Q: The target is the putative ATP-dependent zinc protease domain-containing protein from Gammaproteobacteria.
Target sequence: MSNLACVPFKQVATAFALCTALFATGAMANQPQIYGLHEKVSLHELALELPAKLDTGAETASLSAKNIQVFKRDGGEWVRFQLGMKDAEEAQIIEKPLARMSYIKRRADDRKPGDKQLYSARPVIEMDICVGNELKSIEVNLTDRSAFEYPLLIGSSALKEFNAAVSPGVRYSAGQPSCTQTS
Starting nanobody, numbered sequentially along the chain: QVQLVESGGGLVQAGDSLRLSCAASGRTFSRFNMGWFRQALGKEREFVAVIYTFRGRTYYTDSVKGRFTISRDNAKNTVYLQMNSLKPEDTAVYYCARELILVPDYYYDEGNYDYWGQGTQVTVSS

The two are predicted to dock like this:
């Protein structure tokens, strides 16, 4: 008549093993995407691919642009520019809504003697950016970067949208941009 | 100076196919989006199709989707419009154009195009 006392211990042990398995499966849900310091990025709406530098030291992304002009259209402000392509004889003109103006404090070594202007004004636009399979709309400021190796800088605000971690030992780890067409 | 010359128009029957060609002069053809527009008698010129420079992205007006295919050959500085399953409603003068001003989602706006061909007539009889 002692057979009833042994059965409860086996049921308790089984419940214990089930609870530990549930904790293990939940731990892997929130890992960031790991990118290199340099990635290939698509300007999706322009069907253009550019090399980009992932720059955690900048808040807003920066896109190389020349001949930048702000103008009015349909009751709002717009910006007209050309991509800052160094050797182009002719280039398309891009027009997009102005999201805002950004004022960047100039470094002292970037200023000429007698230059009293402490801030550089940069138009900001929204741009659909594809990295790997991830398509996000981000803000980019416009400035002439034609002298630099990377026409596109991806700043910390955009890195947050991509849930990104940057590994300095890795390059082009996201591969070729392959996002589908946006609506 | 850029010149655009269309060819390949003609008289065909409903259900037939035609291929239009647009030969472009100039050094920078491969850097520009190219479009096709058409103008039926007594109507305003309307957008048909555009092809982008990179990755061959294309857009079409709804009435031609699935029947028309735009393509480009950068080595020949030529844009094509393959028109299948032609309808009498496709009767128009077809114009090739170069897109100077890129406004995303506004590729249909003829004001964004700076050079235009002379046009080629397409007539589709029933």
């Amino acid at each position: 008549m002692s057979n009833l006392a042994c059965v409860p211990f086996k049921q308790v042990a089984t419940a214990f093993a089930l609870c530990t398995a549930l904790f293990a499966t939940g731990a892997m849900a929130n890992q960031p995407q790991i990118y290199g310091l340099h990635e290939k990025v698509s300007l999706h709406e322009l069907a253009l691919e550019l090399p980009a530098k992932l720059d955690t030291g900048a808040e807003t992304a920066s896109l190389s642009a020349k001949n930048i002009q702000v103008f009015k259209r349909d009751g709002g402000e717009w910006v007209r520019f050309q991509l800052g392509m160094k050797d182009a004889e002719e280039a398309q003109i891009i027009e997009k809504p102005l999201a805002r103006m950004s004022y960047i404090k100039r470094r002292a070594d970037d200023r000429k003697p007698g230059d009293k202007q402490l801030y550089s004004a940069r138009p900001v636009i929204e741009m659909d950016i594809c990295v790997g399979n991830e398509l996000k709309s981000i803000e980019v400021n416009l400035t002439d970067r034609s002298a630099f190796e990377y026409p596109l800088l991806i700043g910390s605000s955009a890195l947050k949208e991509f849930n990104a971690a940057v590994s300095p030992g890795v390059r082009y780890s996201a591969g070729q941009p392959s996002c589908t067409q946006t609506s | 100076q850029v010149q655009l010359v269309e060819s390949g128009g003609g008289l065909v029957q409903a259900g037939d196919s035609l291929r239009l060609s647009c030969a472009a002069s100039g050094r920078t053809f491969s850097r520009f989006n190219m479009g096709w527009f058409r103008q039926a008698l007594g109507k305003e010129r309307e957008f048909v199709a555009v092809i982008y420079t990179f990755r061959g992205r294309t857009y079409y007006t709804d009435s031609v989707k699935g029947r028309f295919t735009i393509s480009r050959d950068n080595a020949k500085n030529t844009v094509y419009l393959q028109m299948n399953s032609l309808k009498p409603e496709d009767t128009a003068v077809y114009y090739c154009a170069r897109e100077l001003i890129l406004v995303p989602d506004y590729y249909y706006d003829e004001g964004n195009y700076d050079y235009w061909g002379q046009g080629t007539q397409v007539t589709v009889s029933s």
Every structure and binding effect discussed here is computed, not measured. The first mutant is R57P/R98Q. In CDR2, the binder's Arg57 hydrogen-bonds to the target's His44 and packs against Ala47; in CDR3, the binder's Arg98 forms a salt bridge with the target's Glu90. How does the mutant fare against the starting design, which is the first running best?

A: It is predicted to fare far worse. The model finds no dependable placement for it, so no new contacts can be read. Proline cannot replace arginine's hydrogen bond, and glutamine has no charge to offer Glu90, which may be why. The two replacements came together, so neither can be singled out.

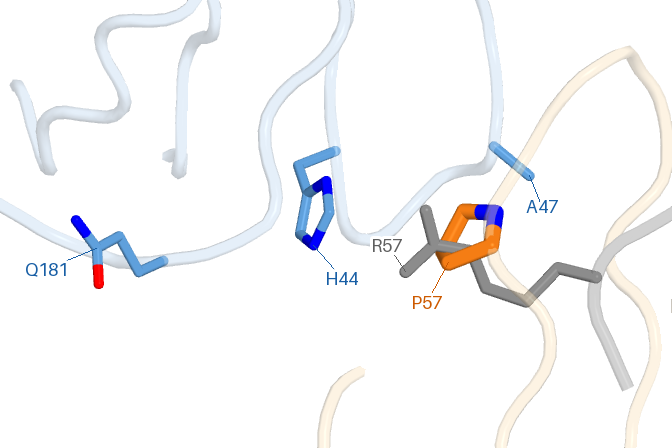
Close-up of R57P with target residues His44, Ala47 and Gln181; the old side chain is gray, the new one orange and the target blue. Only one of the repeated predictions is pictured each time, with dashes for its possible hydrogen bonds; the text goes by what most predictions agree on, which may be fewer bonds.

Q: Next is R55G/I101S/P104F. Arg55 in CDR2 forms a salt bridge with the target's Glu49. In CDR3, Ile101 packs on Ile93 and Glu95, and Pro104 on Glu45 and Lys96. Does this mutant reduce the binder's predicted affinity?

A: Yes, the modelled affinity drops a long way. The binding pose is unsettled, leaving no reliable new contacts. Glycine gives up the charge facing Glu49, and serine is more polar than the isoleucine it replaces; either could contribute, as could the bulkier phenylalanine. The trial does not separate them.

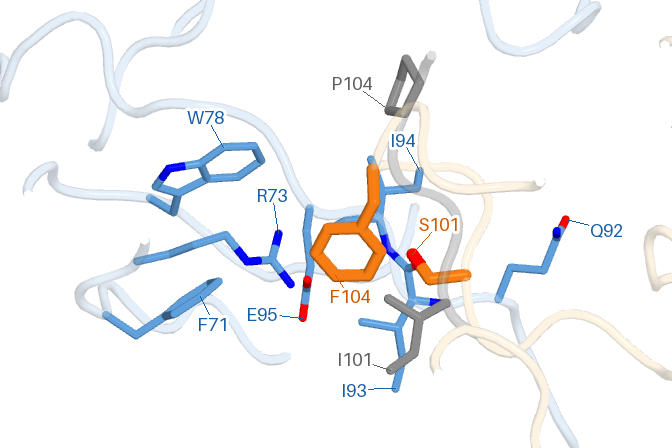
Close-up of P104F and I101S, laid onto the earlier design's pose, with target residues Phe71, Arg73, Trp78, Gln92, Ile93, Ile94 and Glu95.

Q: D105G changes one CDR3 residue, Asp105, which makes no steady contact with the target. Does the mutant retain less predicted affinity than the running best?

A: Yes, it is expected to retain much less. No trustworthy pose emerges. Since Asp105 touches nothing steadily, the contacts do not explain the loss. One possibility is that glycine, the most flexible residue, loosens the loop that carries its neighbours.

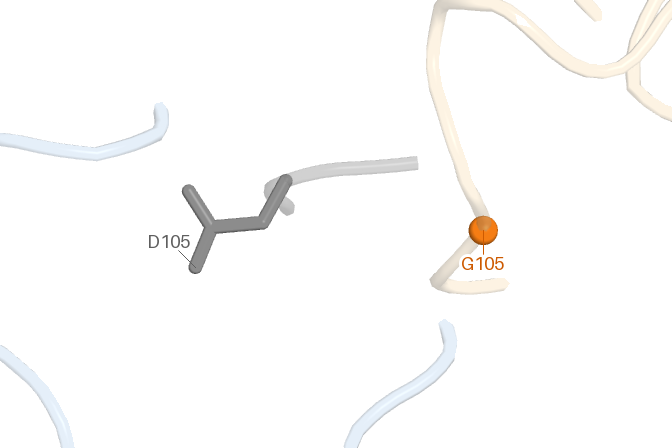
Close-up of D105G, laid onto the earlier design's pose, with no target residue close enough to be drawn.

Q: L100D is also in CDR3. Leu100 packs on the target's Ile93 and pairs with it backbone to backbone through a hydrogen bond. What verdict would you give this replacement?

A: Strongly unfavourable; predicted binding goes down sharply. The model cannot place the mutant with confidence. The likely trouble is a negative charge set against greasy Ile93, where leucine had been a natural match.

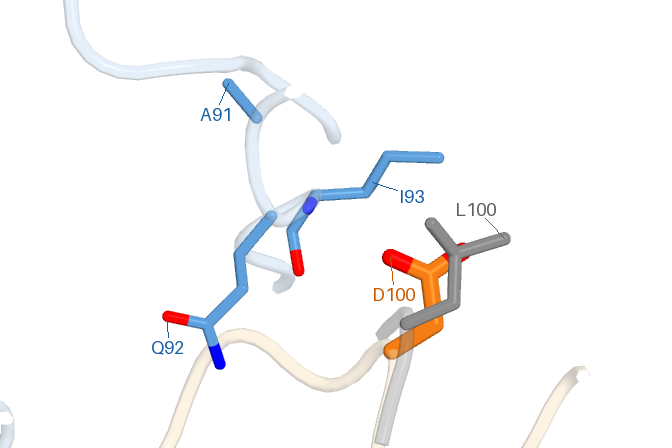
Close-up of L100D, laid onto the earlier design's pose, with target residues Ala91, Gln92 and Ile93.

Q: Then Y52M/I101Y/L102K. Tyr52 in CDR2 packs on Leu46 and Ala47. Ile101 in CDR3 packs on Ile93 and Glu95. Its neighbour Leu102 packs on Leu46 and makes backbone-to-backbone hydrogen bonds with Ile93 and Glu95. I only have budget for mutants that improve predicted binding. Does this one qualify?

A: It doesn't; predicted binding falls far below the running best. Again there is no settled pose to read. Lysine puts a charge where leucine met Leu46, a plausible source of trouble, but the other two replacements may matter as much.

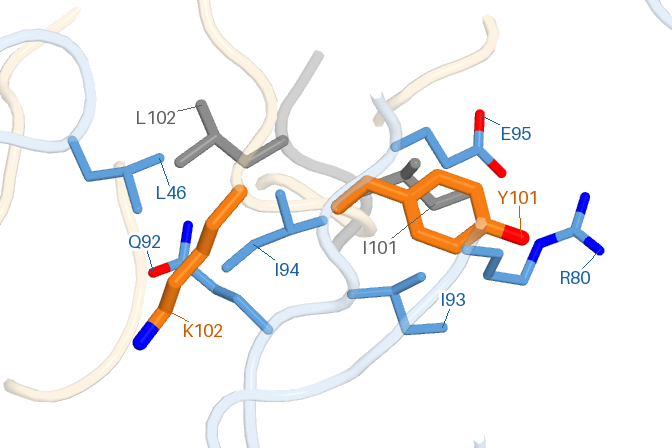
Close-up of L102K and I101Y, laid onto the earlier design's pose, with target residues Leu46, Arg80, Gln92, Ile93, Ile94 and Glu95.

Q: F54A trims a CDR2 side chain. Phe54 packs on the target's Ala47 and Leu48. How does the mutant fare against the running best?

A: It is predicted to fare better, and F54A becomes part of the running best. Ala54 makes only slight contact with Ala47, while the binder's Leu102 now also packs on Gln92. Perhaps the smaller residue relieves crowding and lets CDR3 sit closer, though the contacts alone do not prove it.

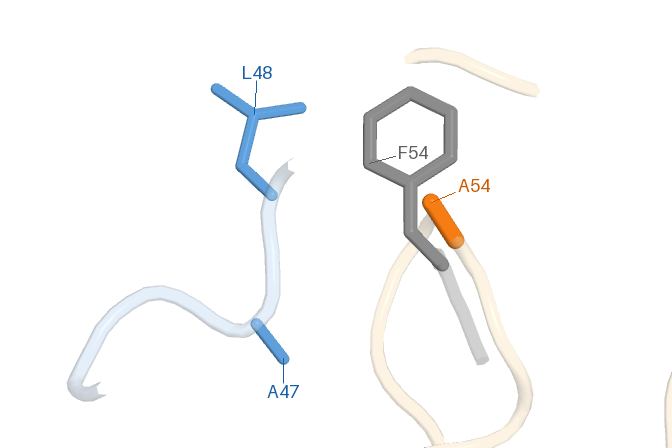
Close-up of F54A with target residues Ala47 and Leu48.

Q: On that design, L102D replaces the CDR3 leucine that packs on Leu46 and Gln92 and shares backbone hydrogen bonds with Ile93 and Glu95. Does it reduce the predicted affinity?

A: Yes, it is predicted to reduce it drastically. The modelled complex has no firm arrangement. Aspartate swaps a greasy side chain for a negative one, which suits neither Leu46 nor the nearby acidic Glu95.

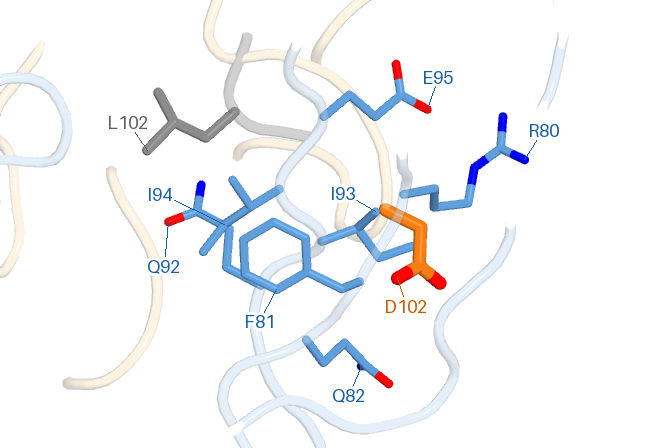
Close-up of L102D, laid onto the earlier design's pose, with target residues Arg80, Phe81, Gln82, Gln92, Ile93, Ile94 and Glu95.

Q: Y52D returns to CDR2, where Tyr52 packs on the target's Leu46 and Ala47. Does this mutant hold less predicted affinity than the running best?

A: Yes, far less by the model's estimate, and its pose cannot be relied on. The inference is simple: a small charged residue cannot replace the broad aromatic surface that covers two nonpolar target residues.

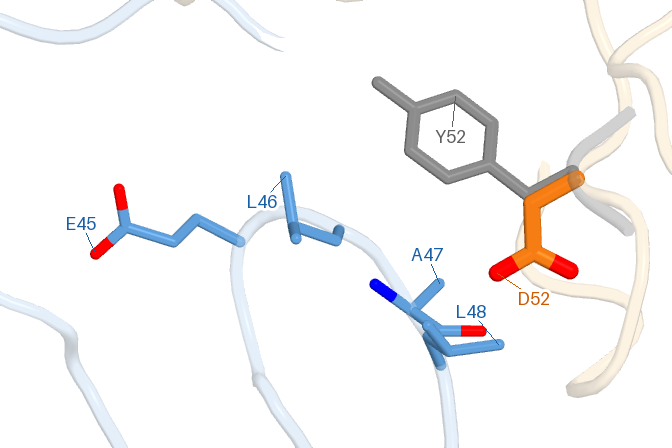
Close-up of Y52D, laid onto the earlier design's pose, with target residues Glu45, Leu46, Ala47 and Leu48.

Q: Consider F32Y/E99L. Phe32 in CDR1 packs on Glu90, Ala91 and Gln92. Glu99 in CDR3 uses its backbone to hydrogen-bond to Gln92. What verdict do you give?

A: Strongly unfavourable; binding is predicted to go down by a wide margin. No contacts can be assigned with confidence. Glu99's listed bond comes from its backbone, so losing its side chain does not obviously explain the result, and the pair leaves the cause open.

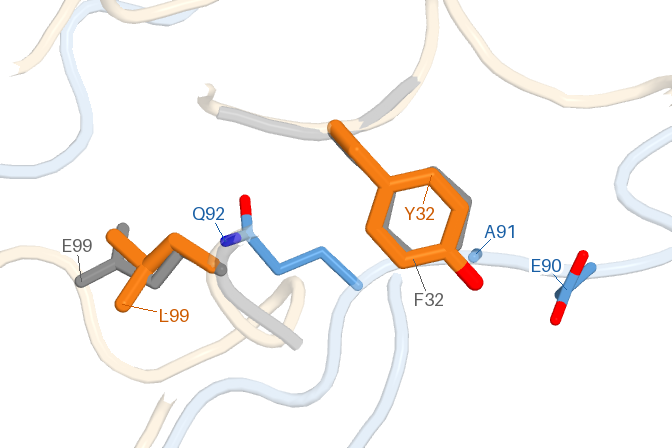
Close-up of F32Y and E99L, laid onto the earlier design's pose, with target residues Glu90, Ala91 and Gln92.

Q: T28H/N33H places two histidines in CDR1. Thr28 hydrogen-bonds to the target's Glu90, and Asn33 makes slight contact with Gln92. Does the mutant qualify for a budget reserved for predicted improvements?

A: It doesn't; predicted binding is far weaker. The model offers no steady pose. Histidine is larger than either original residue, so crowding is possible, but the trial cannot say at which position.

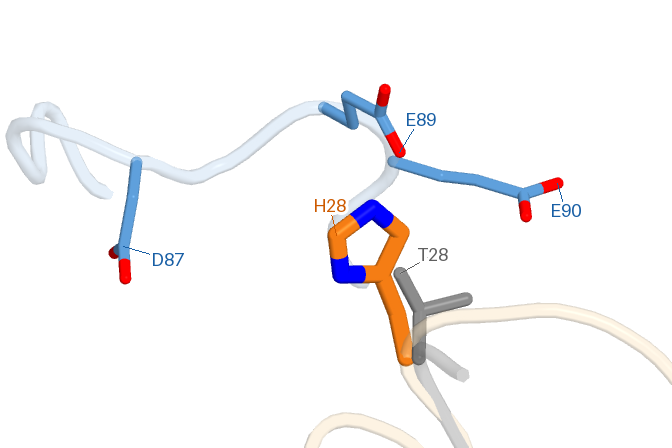
Close-up of T28H, laid onto the earlier design's pose, with target residues Asp87, Glu89 and Glu90.

Q: Now F32Y by itself. Phe32 still packs on Glu90, Ala91 and Gln92. How does the mutant compare with the running best?

A: It is predicted to fare worse, though less severely than F32Y/E99L. Tyr32 hydrogen-bonds to the backbone of Glu90 but packs only on Gln92, while the binder's Pro104 gains contact with Leu46. The new polar bond may not repay the lost packing.

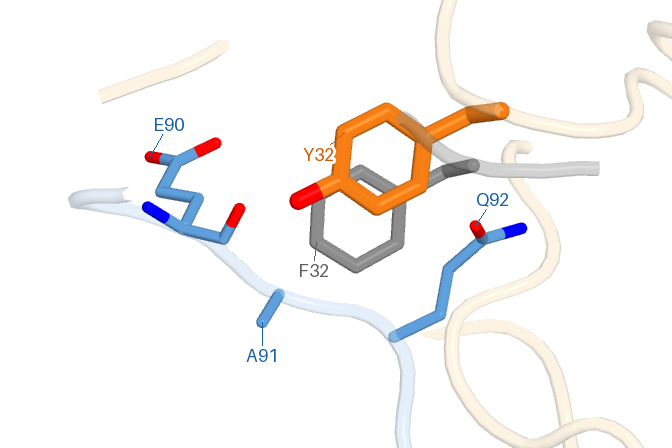
Close-up of F32Y with target residues Glu90, Ala91 and Gln92.

Q: F32Y/E99L/Y106R combines three replacements on the same running best. Phe32 packs on Glu90, Ala91 and Gln92; Glu99 hydrogen-bonds to Gln92 through its backbone; Tyr106, in CDR3, has no steady target contact. Does this reduce the predicted affinity?

A: No, it is predicted to raise it, and the triple mutant becomes the running best. Tyr32 packs on Gln92, and Leu99 only grazes it. Arg106 forms a salt bridge with Asp74 and packs on Trp78, despite sitting near the like-charged Arg73. Elsewhere, Arg31's backbone hydrogen-bonds to Gln92, Ala54 packs on Ala47, and Leu102 on Leu48. F32Y/E99L without Y106R fared far worse, so Y106R makes the difference in this setting, plausibly through its charge pairing with Asp74.

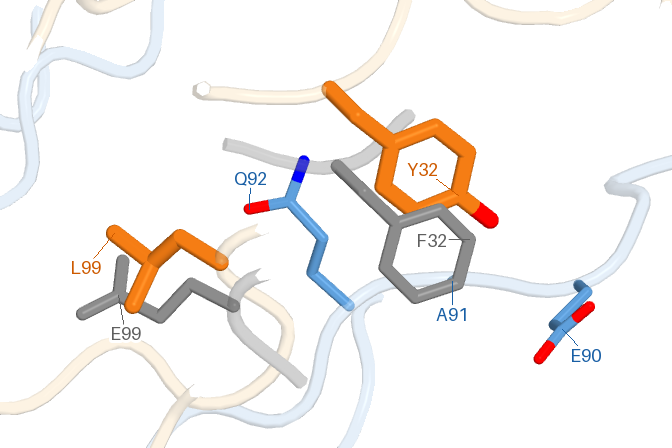
Close-up of F32Y and E99L with target residues Glu90, Ala91 and Gln92.

Q: R55M/V103I follows. In the current design, CDR2's Arg55 hydrogen-bonds to the backbone of the target's Pro177, and CDR3's Val103 packs on Trp78 and Glu95. Does the mutant retain less predicted affinity?

A: No, it is expected to hold more, and it becomes the running best. Met55 packs on Ser42, Ala47 and Glu49; Ile103 keeps Val103's contacts. Some packing disappears: Ala54 on Ala47, Ile101 on Ile93, and Leu102 on Leu48. Methionine's greasy contact with Ala47 may help outweigh that, but the two replacements are not separated.

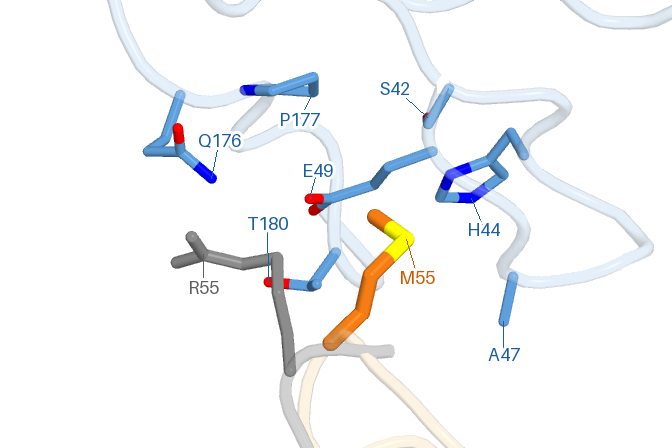
Close-up of R55M with target residues Ser42, His44, Ala47, Glu49, Gln176, Pro177 and Thr180.

Q: I101L is a conservative CDR3 replacement. Ile101 now packs on the target's Glu95. What is the verdict?

A: Unfavourable; binding is predicted to go down. Leu101 packs on Ile93 instead of Glu95, and the binder's Arg57 loses a hydrogen bond to His44. Leucine is as greasy as isoleucine but branches differently, so shape may be what matters.

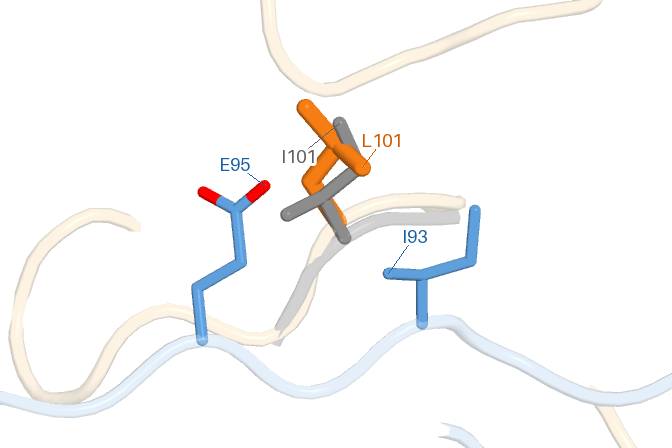
Close-up of I101L with target residues Ile93 and Glu95.

Q: L100I/I101Y/L102W alters three neighbours in CDR3. Leu100 packs on Ile93 and bonds with it backbone to backbone; Ile101 packs on Glu95; Leu102 packs on Gln92 and Ile94 and has backbone hydrogen bonds with Ile93 and Glu95. Would it earn a place among predicted improvements?

A: It wouldn't; predicted binding drops steeply. The model reaches no firm pose. Tyrosine and tryptophan are much bulkier than the residues they replace and may not fit, but the three effects cannot be divided.

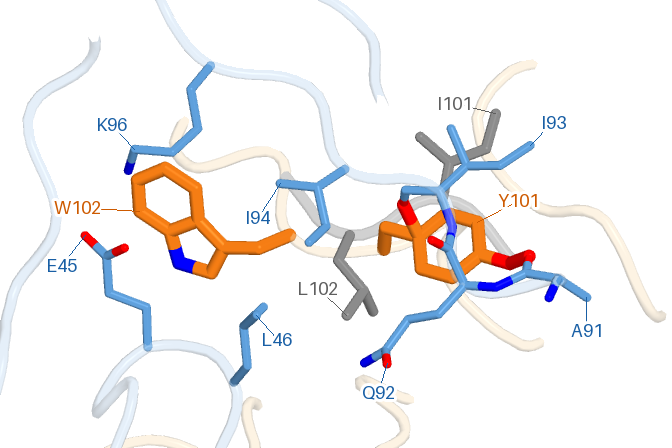
Close-up of L102W and I101Y, laid onto the earlier design's pose, with target residues Glu45, Leu46, Ala91, Gln92, Ile93, Ile94 and Lys96.

Q: L100V/L102V/P104H works on the same loop. Leu100 and Leu102 have the contacts just described, and Pro104 packs on Glu45, Leu46 and Lys96. How does this mutant fare against the running best?

A: It is predicted to fare far worse. Val100 keeps its backbone bond with Ile93 but loses the packing. Val102 keeps its backbone bonds and packs on Leu46 and Gln92, no longer on Ile94. His104 has only a light touch on Glu45. Reduced nonpolar packing is a reasonable explanation, shared among the three.

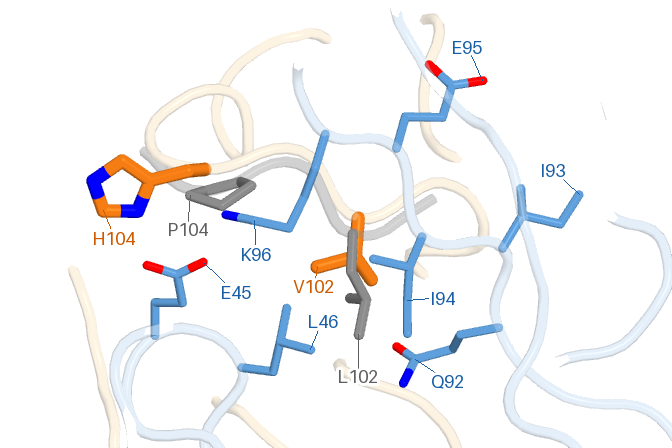
Close-up of L102V and P104H with target residues Glu45, Leu46, Gln92, Ile93, Ile94, Glu95 and Lys96.

Q: Y32F restores the original CDR1 residue in the present design. Tyr32 hydrogen-bonds to the backbone of Glu90 and Ala91 and packs on Glu90, Ala91 and Gln92. Does the replacement reduce the predicted affinity?

A: No, it leaves it about as it was, so the running best stands. Phe32 keeps all three packing contacts but cannot make the hydroxyl's hydrogen bonds. Leu102 also stops packing on Gln92 and Ile94. Retained aromatic packing may account for the near tie.

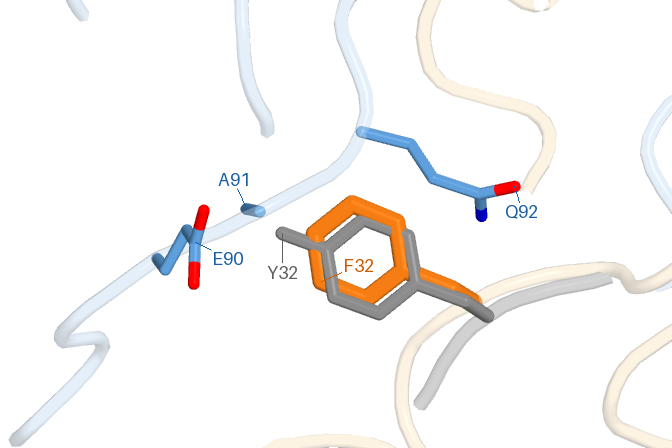
Close-up of Y32F with target residues Glu90, Ala91 and Gln92.

Q: I103L alters the CDR3 isoleucine that packs on the target's Trp78 and Glu95. Does the mutant retain less predicted affinity than the running best?

A: Yes, it is predicted to retain far less. Leu103 still packs on both residues, and Arg106 is no longer close to the like-charged Arg73, which ought to help if anything. The listed contacts therefore do not explain the drop; a subtle preference for isoleucine's shape is only a guess.

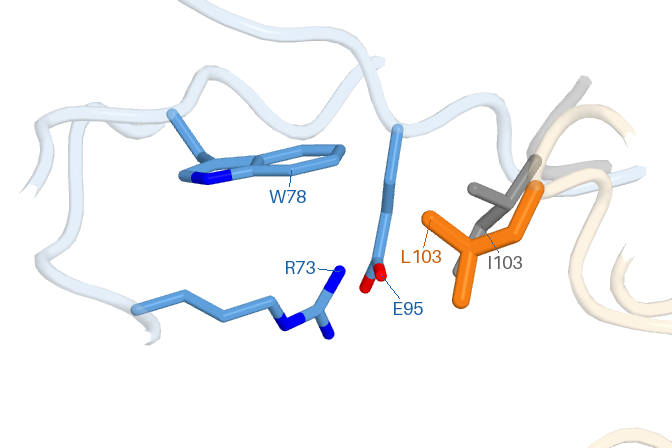
Close-up of I103L with target residues Arg73, Trp78 and Glu95.

Q: Which design is the overall best?

A: The one carrying F32Y, R55M, F54A, E99L, V103I and Y106R, predicted to bind far better than the start.
Final sequence: QVQLVESGGGLVQAGDSLRLSCAASGRTFSRYNMGWFRQALGKEREFVAVIYTAMGRTYYTDSVKGRFTISRDNAKNTVYLQMNSLKPEDTAVYYCARLLILIPDRYYDEGNYDYWGQGTQVTVSS

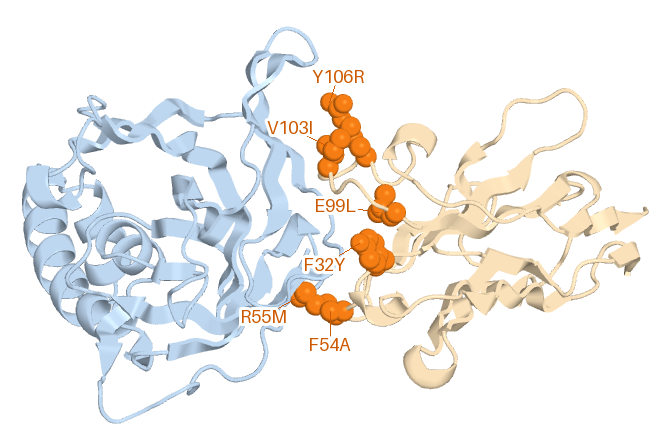
The whole final complex, with the target pale blue, the binder pale orange and the side chains that differ from the start shown as orange spheres.

Q: What does this target want from a binder?

A: The predictions favor a greasy CDR3 ridge along the target's Ile93 to Glu95 strand. Leucine suits positions 100 and 102: aspartate alone fails badly at either, and every other replacement there fails in company. Isoleucine is preferred over leucine at 101 and 103. Pro104 is best kept, though its replacements were never tested alone.

In CDR2, position 52 wants an aromatic surface over Leu46 and Ala47, not a charge. Small alanine is favored at 54. Methionine at 55 is promising, but it arrived with V103I. Arg57 and Arg98, which face His44 and Glu90, look worth keeping, though they were only changed together.

In CDR1, position 32 wants an aromatic ring; whether phenylalanine or tyrosine is better depends on the rest of the design. Histidines at 28 and 33 are best avoided as a pair. Arginine at 106, facing Asp74 and Trp78, is favored alongside F32Y/E99L. Asp105 deserves care too: it touches nothing steadily, yet glycine there is predicted to be very costly.